Antibody swaps against a DUF1993 protein

The target is a DUF1993 domain-containing protein from Hyphomicrobiales.

Target sequence: MSFSVYDITVPVMVHGLNVMDDYLDDAQALERSKGFEPGRVLGERLAPDMLTFGEQFSVSCNKVEAHMAKLMQHDPPTPRNTPMVYPALKGRLLETRGFLQNVQLDEIAGAQSHTYELTPPIVRGWFGGDDYIRHLVLPDFFFHISIAHAILRRLGAKIGKRNYLGNLTQQSGGDYS

Starting antibody Fv, numbered sequentially along each chain: VH: QVQLVQSGAEVKKPGSSVKVSCKASGGSIIKSPISWVRQAPGQGLEWMGWIFPLAESKNYAQKFQGRVIITADESSNTAYMELNSLKSEDTAVYYCAKSFLSKDPQGKPSLTNYLDIWGQGTMVTVSS VL: DIVLTQTPLSLPVSLGDQASISCRSSQSLKTFYGNSFIHWYLQKPGQSPKLLIYKTSNRASGVPDRFSGSGSGTDFTLKISRVEAEDLGVYFCSQFFLFYPWTFGAGTKLELK

In silico complex, binder last:
Amino acid sequence: MSFSVYDITVPVMVHGLNVMDDYLDDAQALERSKGFEPGRVLGERLAPDMLTFGEQFSVSCNKVEAHMAKLMQHDPPTPRNTPMVYPALKGRLLETRGFLQNVQLDEIAGAQSHTYELTPPIVRGWFGGDDYIRHLVLPDFFFHISIAHAILRRLGAKIGKRNYLGNLTQQSGGDYS
Amino acid sequence: QVQLVQSGAEVKKPGSSVKVSCKASGGSIIKSPISWVRQAPGQGLEWMGWIFPLAESKNYAQKFQGRVIITADESSNTAYMELNSLKSEDTAVYYCAKSFLSKDPQGKPSLTNYLDIWGQGTMVTVSS
Amino acid sequence: DIVLTQTPLSLPVSLGDQASISCRSSQSLKTFYGNSFIHWYLQKPGQSPKLLIYKTSNRASGVPDRFSGSGSGTDFTLKISRVEAEDLGVYFCSQFFLFYPWTFGAGTKLELK
Repeated sequence: MSFSVYDITVPVMVHGLNVMDDYLDDAQALERSKGFEPGRVLGERLAPDMLTFGEQFSVSCNKVEAHMAKLMQHDPPTPRNTPMVYPALKGRLLETRGFLQNVQLDEIAGAQSHTYELTPPIVRGWFGGDDYIRHLVLPDFFFHISIAHAILRRLGAKIGKRNYLGNLTQQSGGDYS
Repeated sequence: QVQLVQSGAEVKKPGSSVKVSCKASGGSIIKSPISWVRQAPGQGLEWMGWIFPLAESKNYAQKFQGRVIITADESSNTAYMELNSLKSEDTAVYYCAKSFLSKDPQGKPSLTNYLDIWGQGTMVTVSS
Repeated sequence: DIVLTQTPLSLPVSLGDQASISCRSSQSLKTFYGNSFIHWYLQKPGQSPKLLIYKTSNRASGVPDRFSGSGSGTDFTLKISRVEAEDLGVYFCSQFFLFYPWTFGAGTKLELK
């Protein structure tokens, strides 16, 4: 059995963005339960040189757009700096899920047959389509979700690996009501 | 239900600017995208751009890059479209239209690709 | 860029006729989350456009069941089983994709013979 480029990118990243949406709710709940000022968690980081909790969301969405643009052979959009407030981050996640949910199969047809050039700061080199997805697209995306999870855990949020894995109910494409 | 009410018709001289307003009632202007679409007399529909204020995101059609500015103001619940350096070919009815949210299989809000409601239109006439 | 080509551009009818309008895209519109995404709008004389059919085949609220949409890939069709006077106007198909230009077809004018 083989997966198409679509099968291993679009629904996989939509699933991860839904986990991130839940993490914004978890962050707000933590702020209320710990008596933190609203927005405090958004500025938390694991190390001085790492992105903040809020920045993990903006970067993840930018990376979804950039990686998908490469797979679709479109010009990548300019990375955006989402305001570090919960409503704006929620809006950015909503927008990015919408983008993925509307990717057309013809737009990524043949993507696994292409070679992808990468440049600093990530890495310099050429990747075959399968290697680009397996070793960069997916790990890069899930790195930021994992860091967001770890920041919440360090601050005392009652989340665990089941939250990171998200809702494992089978997803399907197409119209549904 | 949500309604979109636009500002009144305008007559402008070439080289000037126009700013059309679109006030929402019965719903929030910022929680889903608003598009601007124009229609020259006897012609079809031409998308100009959209704004999604919640995400601070906007996108303009290439034809209008550098001439159009789309904004929204939460406090007045109003979106605006400003078109600069007007020419006679900019004579058209200008519509705002709003996309509402739907739900994905997990019950989470999801954006749509269609324009659920439209304003009544604003005629802009550019003549000397 | 995606181009939507509507045919015919003018469709003269008698009341009670069946009408069929085609929208063809320059590339496949099929997505994994849905078979096809073309939307239809009706603009009656002197009015703003109004959503008629969304996601290829779903009627918007208040749209009579004499309207139906179908299609997949590049070829989409709007049908009216029995044309009534209130159905006269210009029909536009559309698609848009969040990061790329949103497009409308040129329109099909449904008018009396």

Every structure and binding outcome here is a computed prediction, not a laboratory measurement.

In the starting design, our first incumbent, VH L101 rests against target L94. What is VH L101D likely to do to binding? Likely diminish it greatly. No reliable pose emerges, plausibly because a charged carboxylate is a poor partner for a greasy leucine. The incumbent stays.

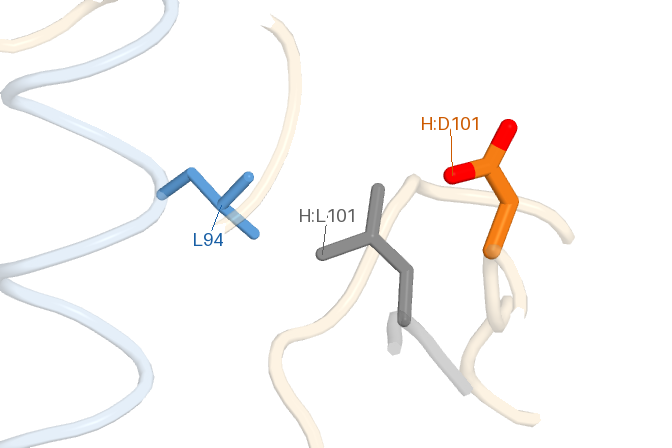
VH L101D beside target L94, with the old side chain gray, the new one orange and target residues blue. Each close-up shows one of several predicted models, with close polar atoms joined by dashes; the text goes by what most predictions agree on, which may be fewer bonds.

VH F52 lies against target G91, L94 and E95, VH L54 against target P87 and G91, and VH S57 hydrogen-bonds to target R80 and E95. Is a variant with VH F52Y, L54T and S57F predicted to bind more tightly? No, far more weakly, and the swaps are dropped. With no trustworthy pose, blame cannot be assigned, though phenylalanine cannot supply serine's hydrogen bonds.

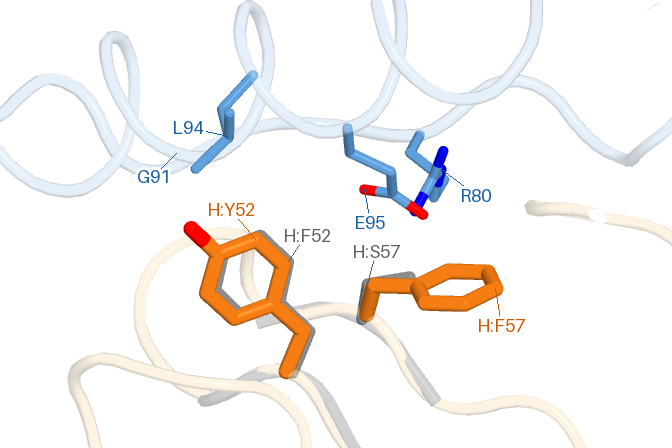
VH S57F and F52Y, overlaid on the earlier pose, with target R80, G91, L94 and E95.

VL F97 sits against target F99 and N102. Is VL F97R a gain-of-affinity swap? Yes, predicted affinity improves greatly, making this the incumbent. The arginine hydrogen-bonds to the backbone of target N102, touches Q104 and forms a salt bridge with E107. A long, positive side chain probably suits this polar, acidic stretch better than a ring.

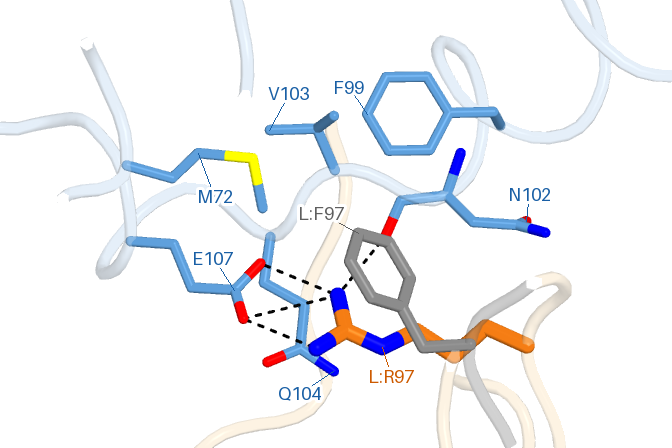
VL F97R with target F99, N102, Q104 and E107.

VH S102 has no steady contact, VH P105 grazes target D175 and Y176, and VH L111 meets target L94. Say we introduce VH S102R, P105W and L111R: gain, loss or no real change? A predicted loss, so none is kept. VH R102 reaches target S177, VH W105 meets target Q171 and hydrogen-bonds to Y176, and VH R111 trades target L94 for a salt bridge with E95. Contacts with target G91 and Q104 disappear elsewhere, perhaps outweighing these additions.

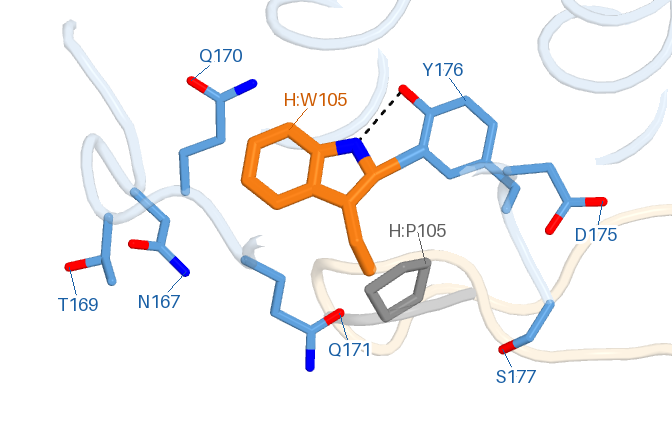
VH P105W with target Q171, D175, Y176 and S177.

VH D104 brushes target N18 and Y176, while VL L98 leans on target E95. With VH D104V and VL L98N, is modelled binding stronger or weaker? Stronger, and both swaps join the incumbent. The valine makes no lasting contact, but the asparagine nestles against target F99 and hydrogen-bonds to its backbone. That bond is a plausible cause, though neither swap is tested alone.

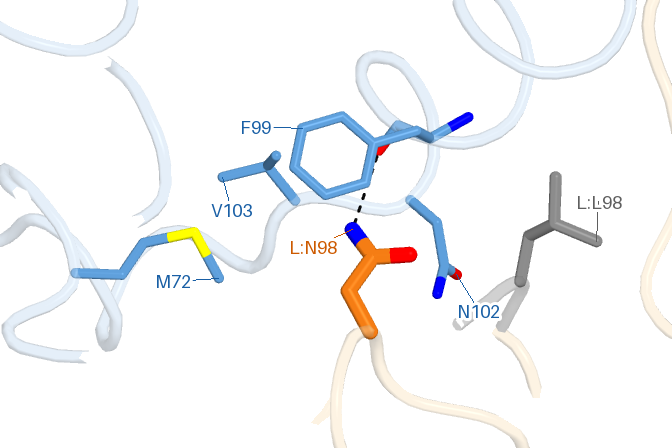
VL L98N, with the old binder overlaid on the new pose, near target M72, F99 and N102.

VH A55 covers target G91, VH N113 skims target N102, and VL F96 hydrogen-bonds to N102 through its backbone. What are VH A55G, VH N113S and VL F96R likely to do to binding? Likely diminish it, so the incumbent holds. The arginine preserves the backbone bond, but the glycine only grazes the target and the serine has no stable contact. Shrinking these side chains may loosen the fit.

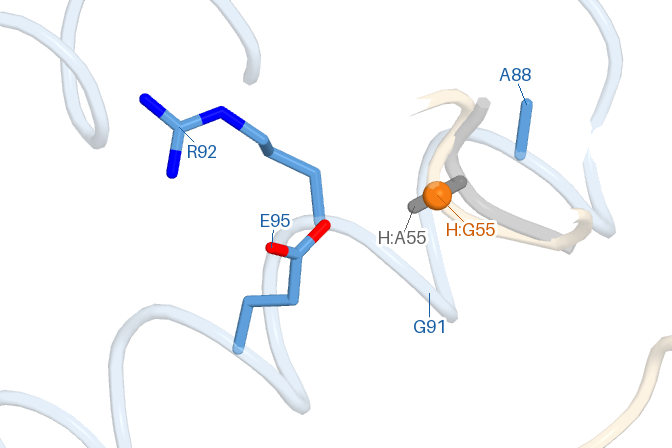
VH A55G with target A88, G91, R92 and E95.

VH K103 has no regular partner, while VH S110 touches target R97 and hydrogen-bonds to Q101. Does the VH K103D and S110A variant bind more tightly? No, predicted binding is essentially unchanged, and neither is adopted. The aspartate just reaches target Q101, and the alanine still touches target R97. The serine's hydrogen bond appears dispensable.

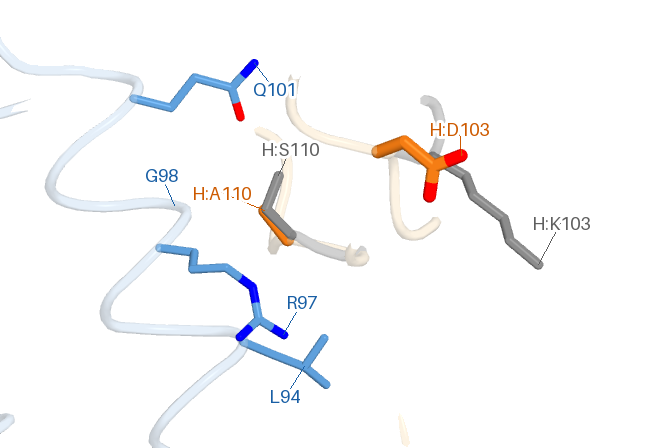
VH S110A and K103D with target L94, R97, G98 and Q101.

VH K108 lies along target N18, D21 and R97 and forms a salt bridge with D22. VL Y33 contacts target Q101, and VL F96 retains its backbone bond to target N102. Do VH K108V, VL Y33F and VL F96R together raise affinity? No, they reduce predicted affinity and are discarded. VL F33 spreads onto target V10, P11, V14 and G173, but the valine forfeits the salt bridge, and VH S57 loses its bond to target R80. The missing charge may matter, although VL F96R, shared with an earlier loss, is also suspect.

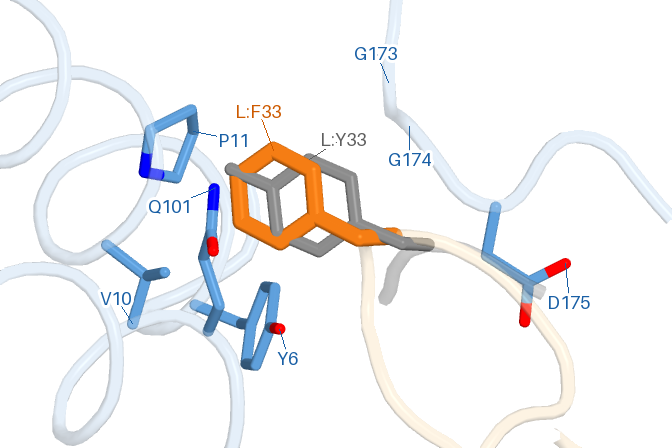
VL Y33F with target V10, P11, Q101 and G173.

VH F52 contacts target G91 and E95. VH P109 rests on target L94 and makes a backbone hydrogen bond to R97, while VH S110 touches target R97 and bonds to Q101. Say we make VH F52K, P109M and S110V: gain, loss or no real change? A large predicted loss, leaving the incumbent in place. No dependable pose is found. Removing an aromatic ring and a loop-stiffening proline could each spoil the fit against this target helix.

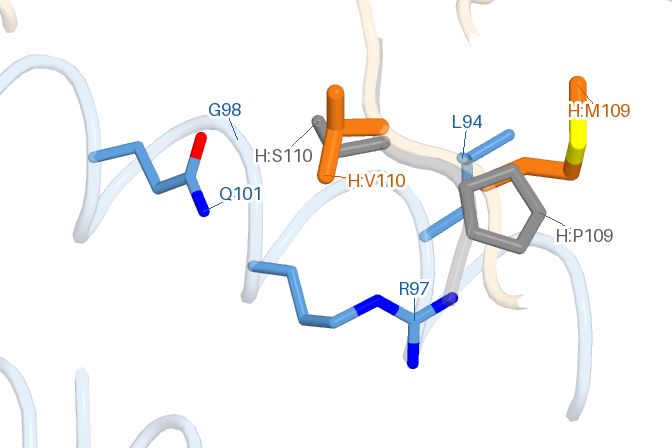
VH S110V and P109M with target L94, R97, G98 and Q101.

VL F32 lies against target Y6 and makes a backbone hydrogen bond to it, VL Y33 touches target Q101, and VL F37 meets target Q101 and N102. Is binding stronger or weaker with VL F32Y, Y33N and F37L? Stronger, by prediction, and all three are carried forward. The tyrosine stays on target Y6 without the bond, the asparagine has no steady partner, and the leucine keeps only target N102. These sparser contacts do not explain the gain.

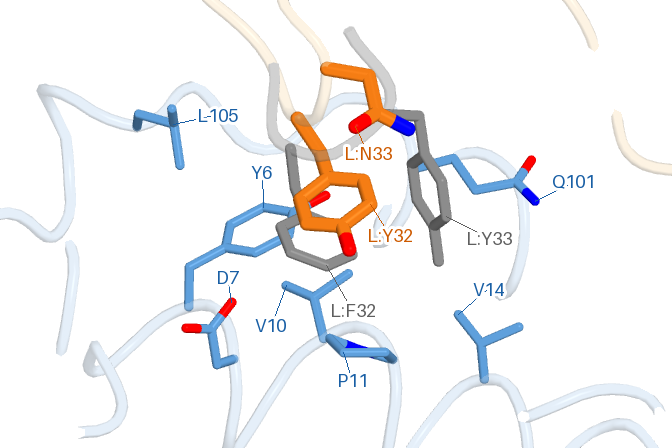
VL F32Y and Y33N with target Y6, V10, P11 and Q101.

VL T31 lightly touches target N102 through L105. What is VL T31I likely to do to binding? Likely nothing, so threonine stays. The isoleucine settles against target Q104, but a greasy contact with a polar loop residue apparently earns little.

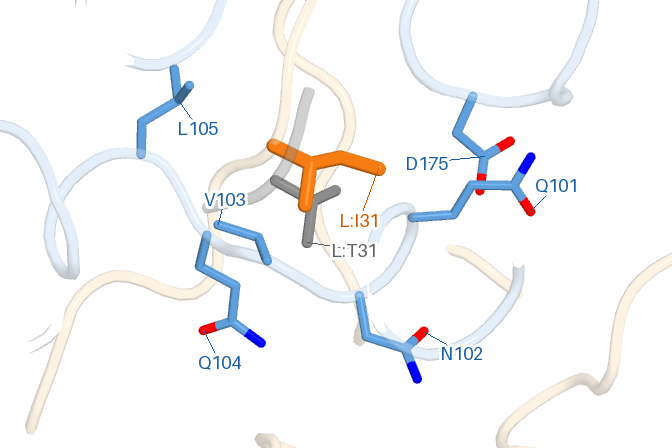
VL T31I with target N102, V103, Q104 and L105.

VH K103 remains unpaired, while VL N98 sits against target F99 and bonds to its backbone. Does the variant carrying VH K103D and VL N98Y bind more tightly? No, computed binding is weaker, and the pair is rejected. The aspartate finds no partner. The tyrosine still touches target F99 but loses the hydrogen bond, a possible cause, and VH L111 loses a backbone bond to target L94.

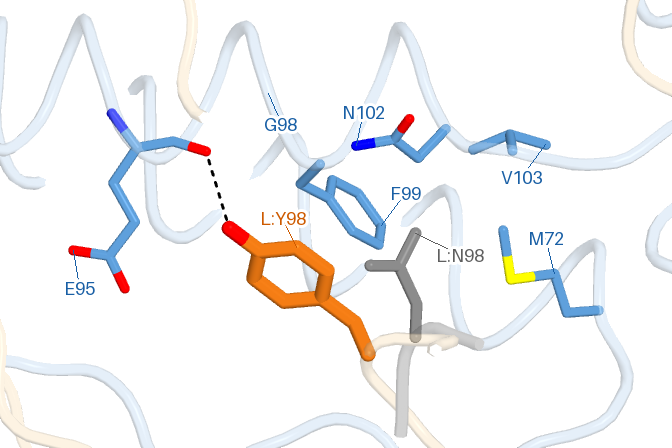
VL N98Y with target M72, E95, F99 and N102.

Is VH K103D alone, replacing that unpaired lysine, a gain-of-affinity swap? No, predicted affinity is about the same, and the incumbent stands. The aspartate also makes no steady contact, so charge here seems unimportant. This points to VL N98Y as the cause of the previous round's loss.

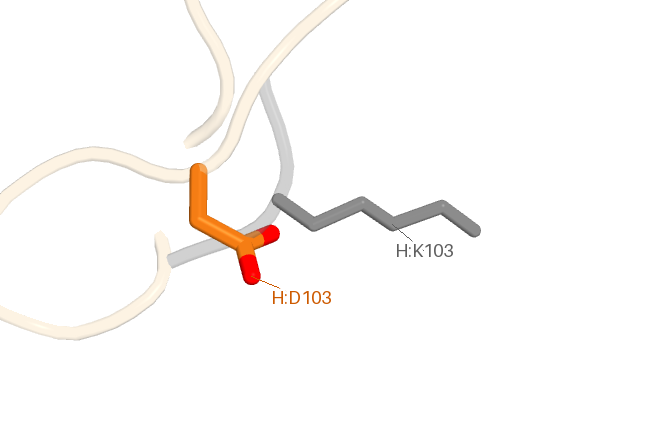
VH K103D, with no target residue close enough to draw.

VH P105 now has no consistent target contact. Say we introduce VH P105L: gain, loss or no real change? No real change is predicted, and proline is retained. The leucine also stays clear of the target, which probably explains the indifference.

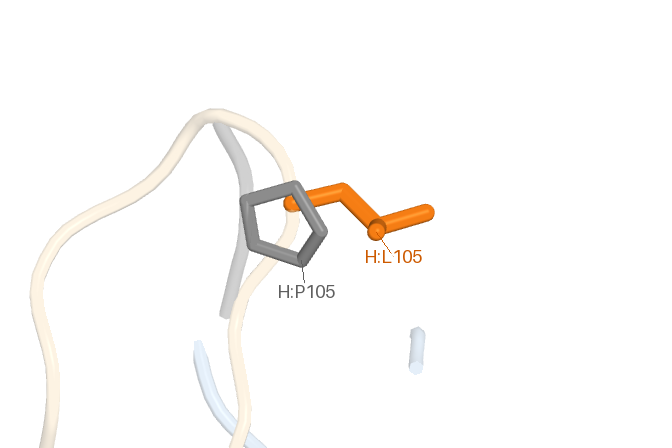
VH P105L, with no target residue within drawing range.

VH P105 is free of the target, VH P109 engages target L94 and R97, and VL N98 bonds to the backbone of target F99. Is binding stronger or weaker with VH P105L, VH P109K and VL N98Y? Much weaker, as modelled, so all are dropped. The leucine grazes target N18 and Y176, the lysine keeps the backbone bond to target R97 but leaves L94, and the tyrosine hydrogen-bonds to target E65 instead of F99. Since VH P105L alone is neutral and VL N98Y accompanies a smaller loss earlier, VH P109K probably adds to the damage.

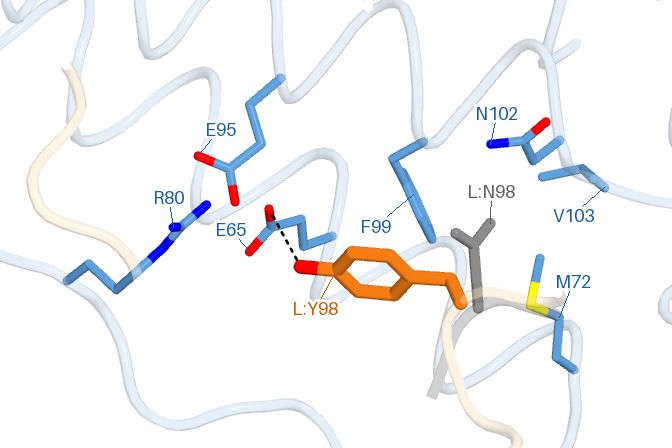
VL N98Y with target E65, M72, F99 and N102.

The best design overall carries VH D104V and VL F32Y, Y33N, F37L, F97R and L98N, and is predicted to bind far better than the starting antibody.

Final sequence: VH: QVQLVQSGAEVKKPGSSVKVSCKASGGSIIKSPISWVRQAPGQGLEWMGWIFPLAESKNYAQKFQGRVIITADESSNTAYMELNSLKSEDTAVYYCAKSFLSKVPQGKPSLTNYLDIWGQGTMVTVSS VL: DIVLTQTPLSLPVSLGDQASISCRSSQSLKTYNGNSLIHWYLQKPGQSPKLLIYKTSNRASGVPDRFSGSGSGTDFTLKISRVEAEDLGVYFCSQFRNFYPWTFGAGTKLELK

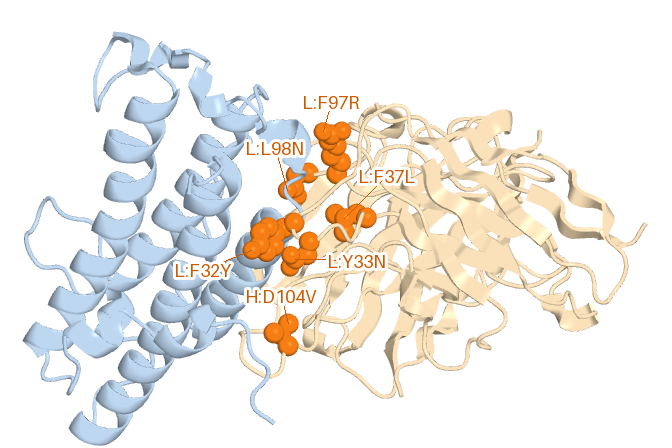
The whole final complex, with the target pale blue, the binder pale orange and changed side chains as orange spheres.

For this target, the predictions favor nonpolar cover over the helix face around G91 and L94. The clearest case is leucine at VH 101, while VH F52, P109 and L111 are supported only by grouped swaps. They also favor arginine at VL 97, near target D106 and E107, and a compact hydrogen-bonding asparagine at VL 98, against the backbone of target F99. More tentatively, they favor keeping VH K108 opposite target D22 and VH S57 beside target R80 and E95.

VH 103, VH 105 and VL 31 tolerate the single swaps tried. The predictions argue against aspartate at VH 101, tyrosine at VL 98 and, less certainly, replacing VH F52, VH P109 or VL F96. Extra contacts alone are no guarantee of better predicted binding.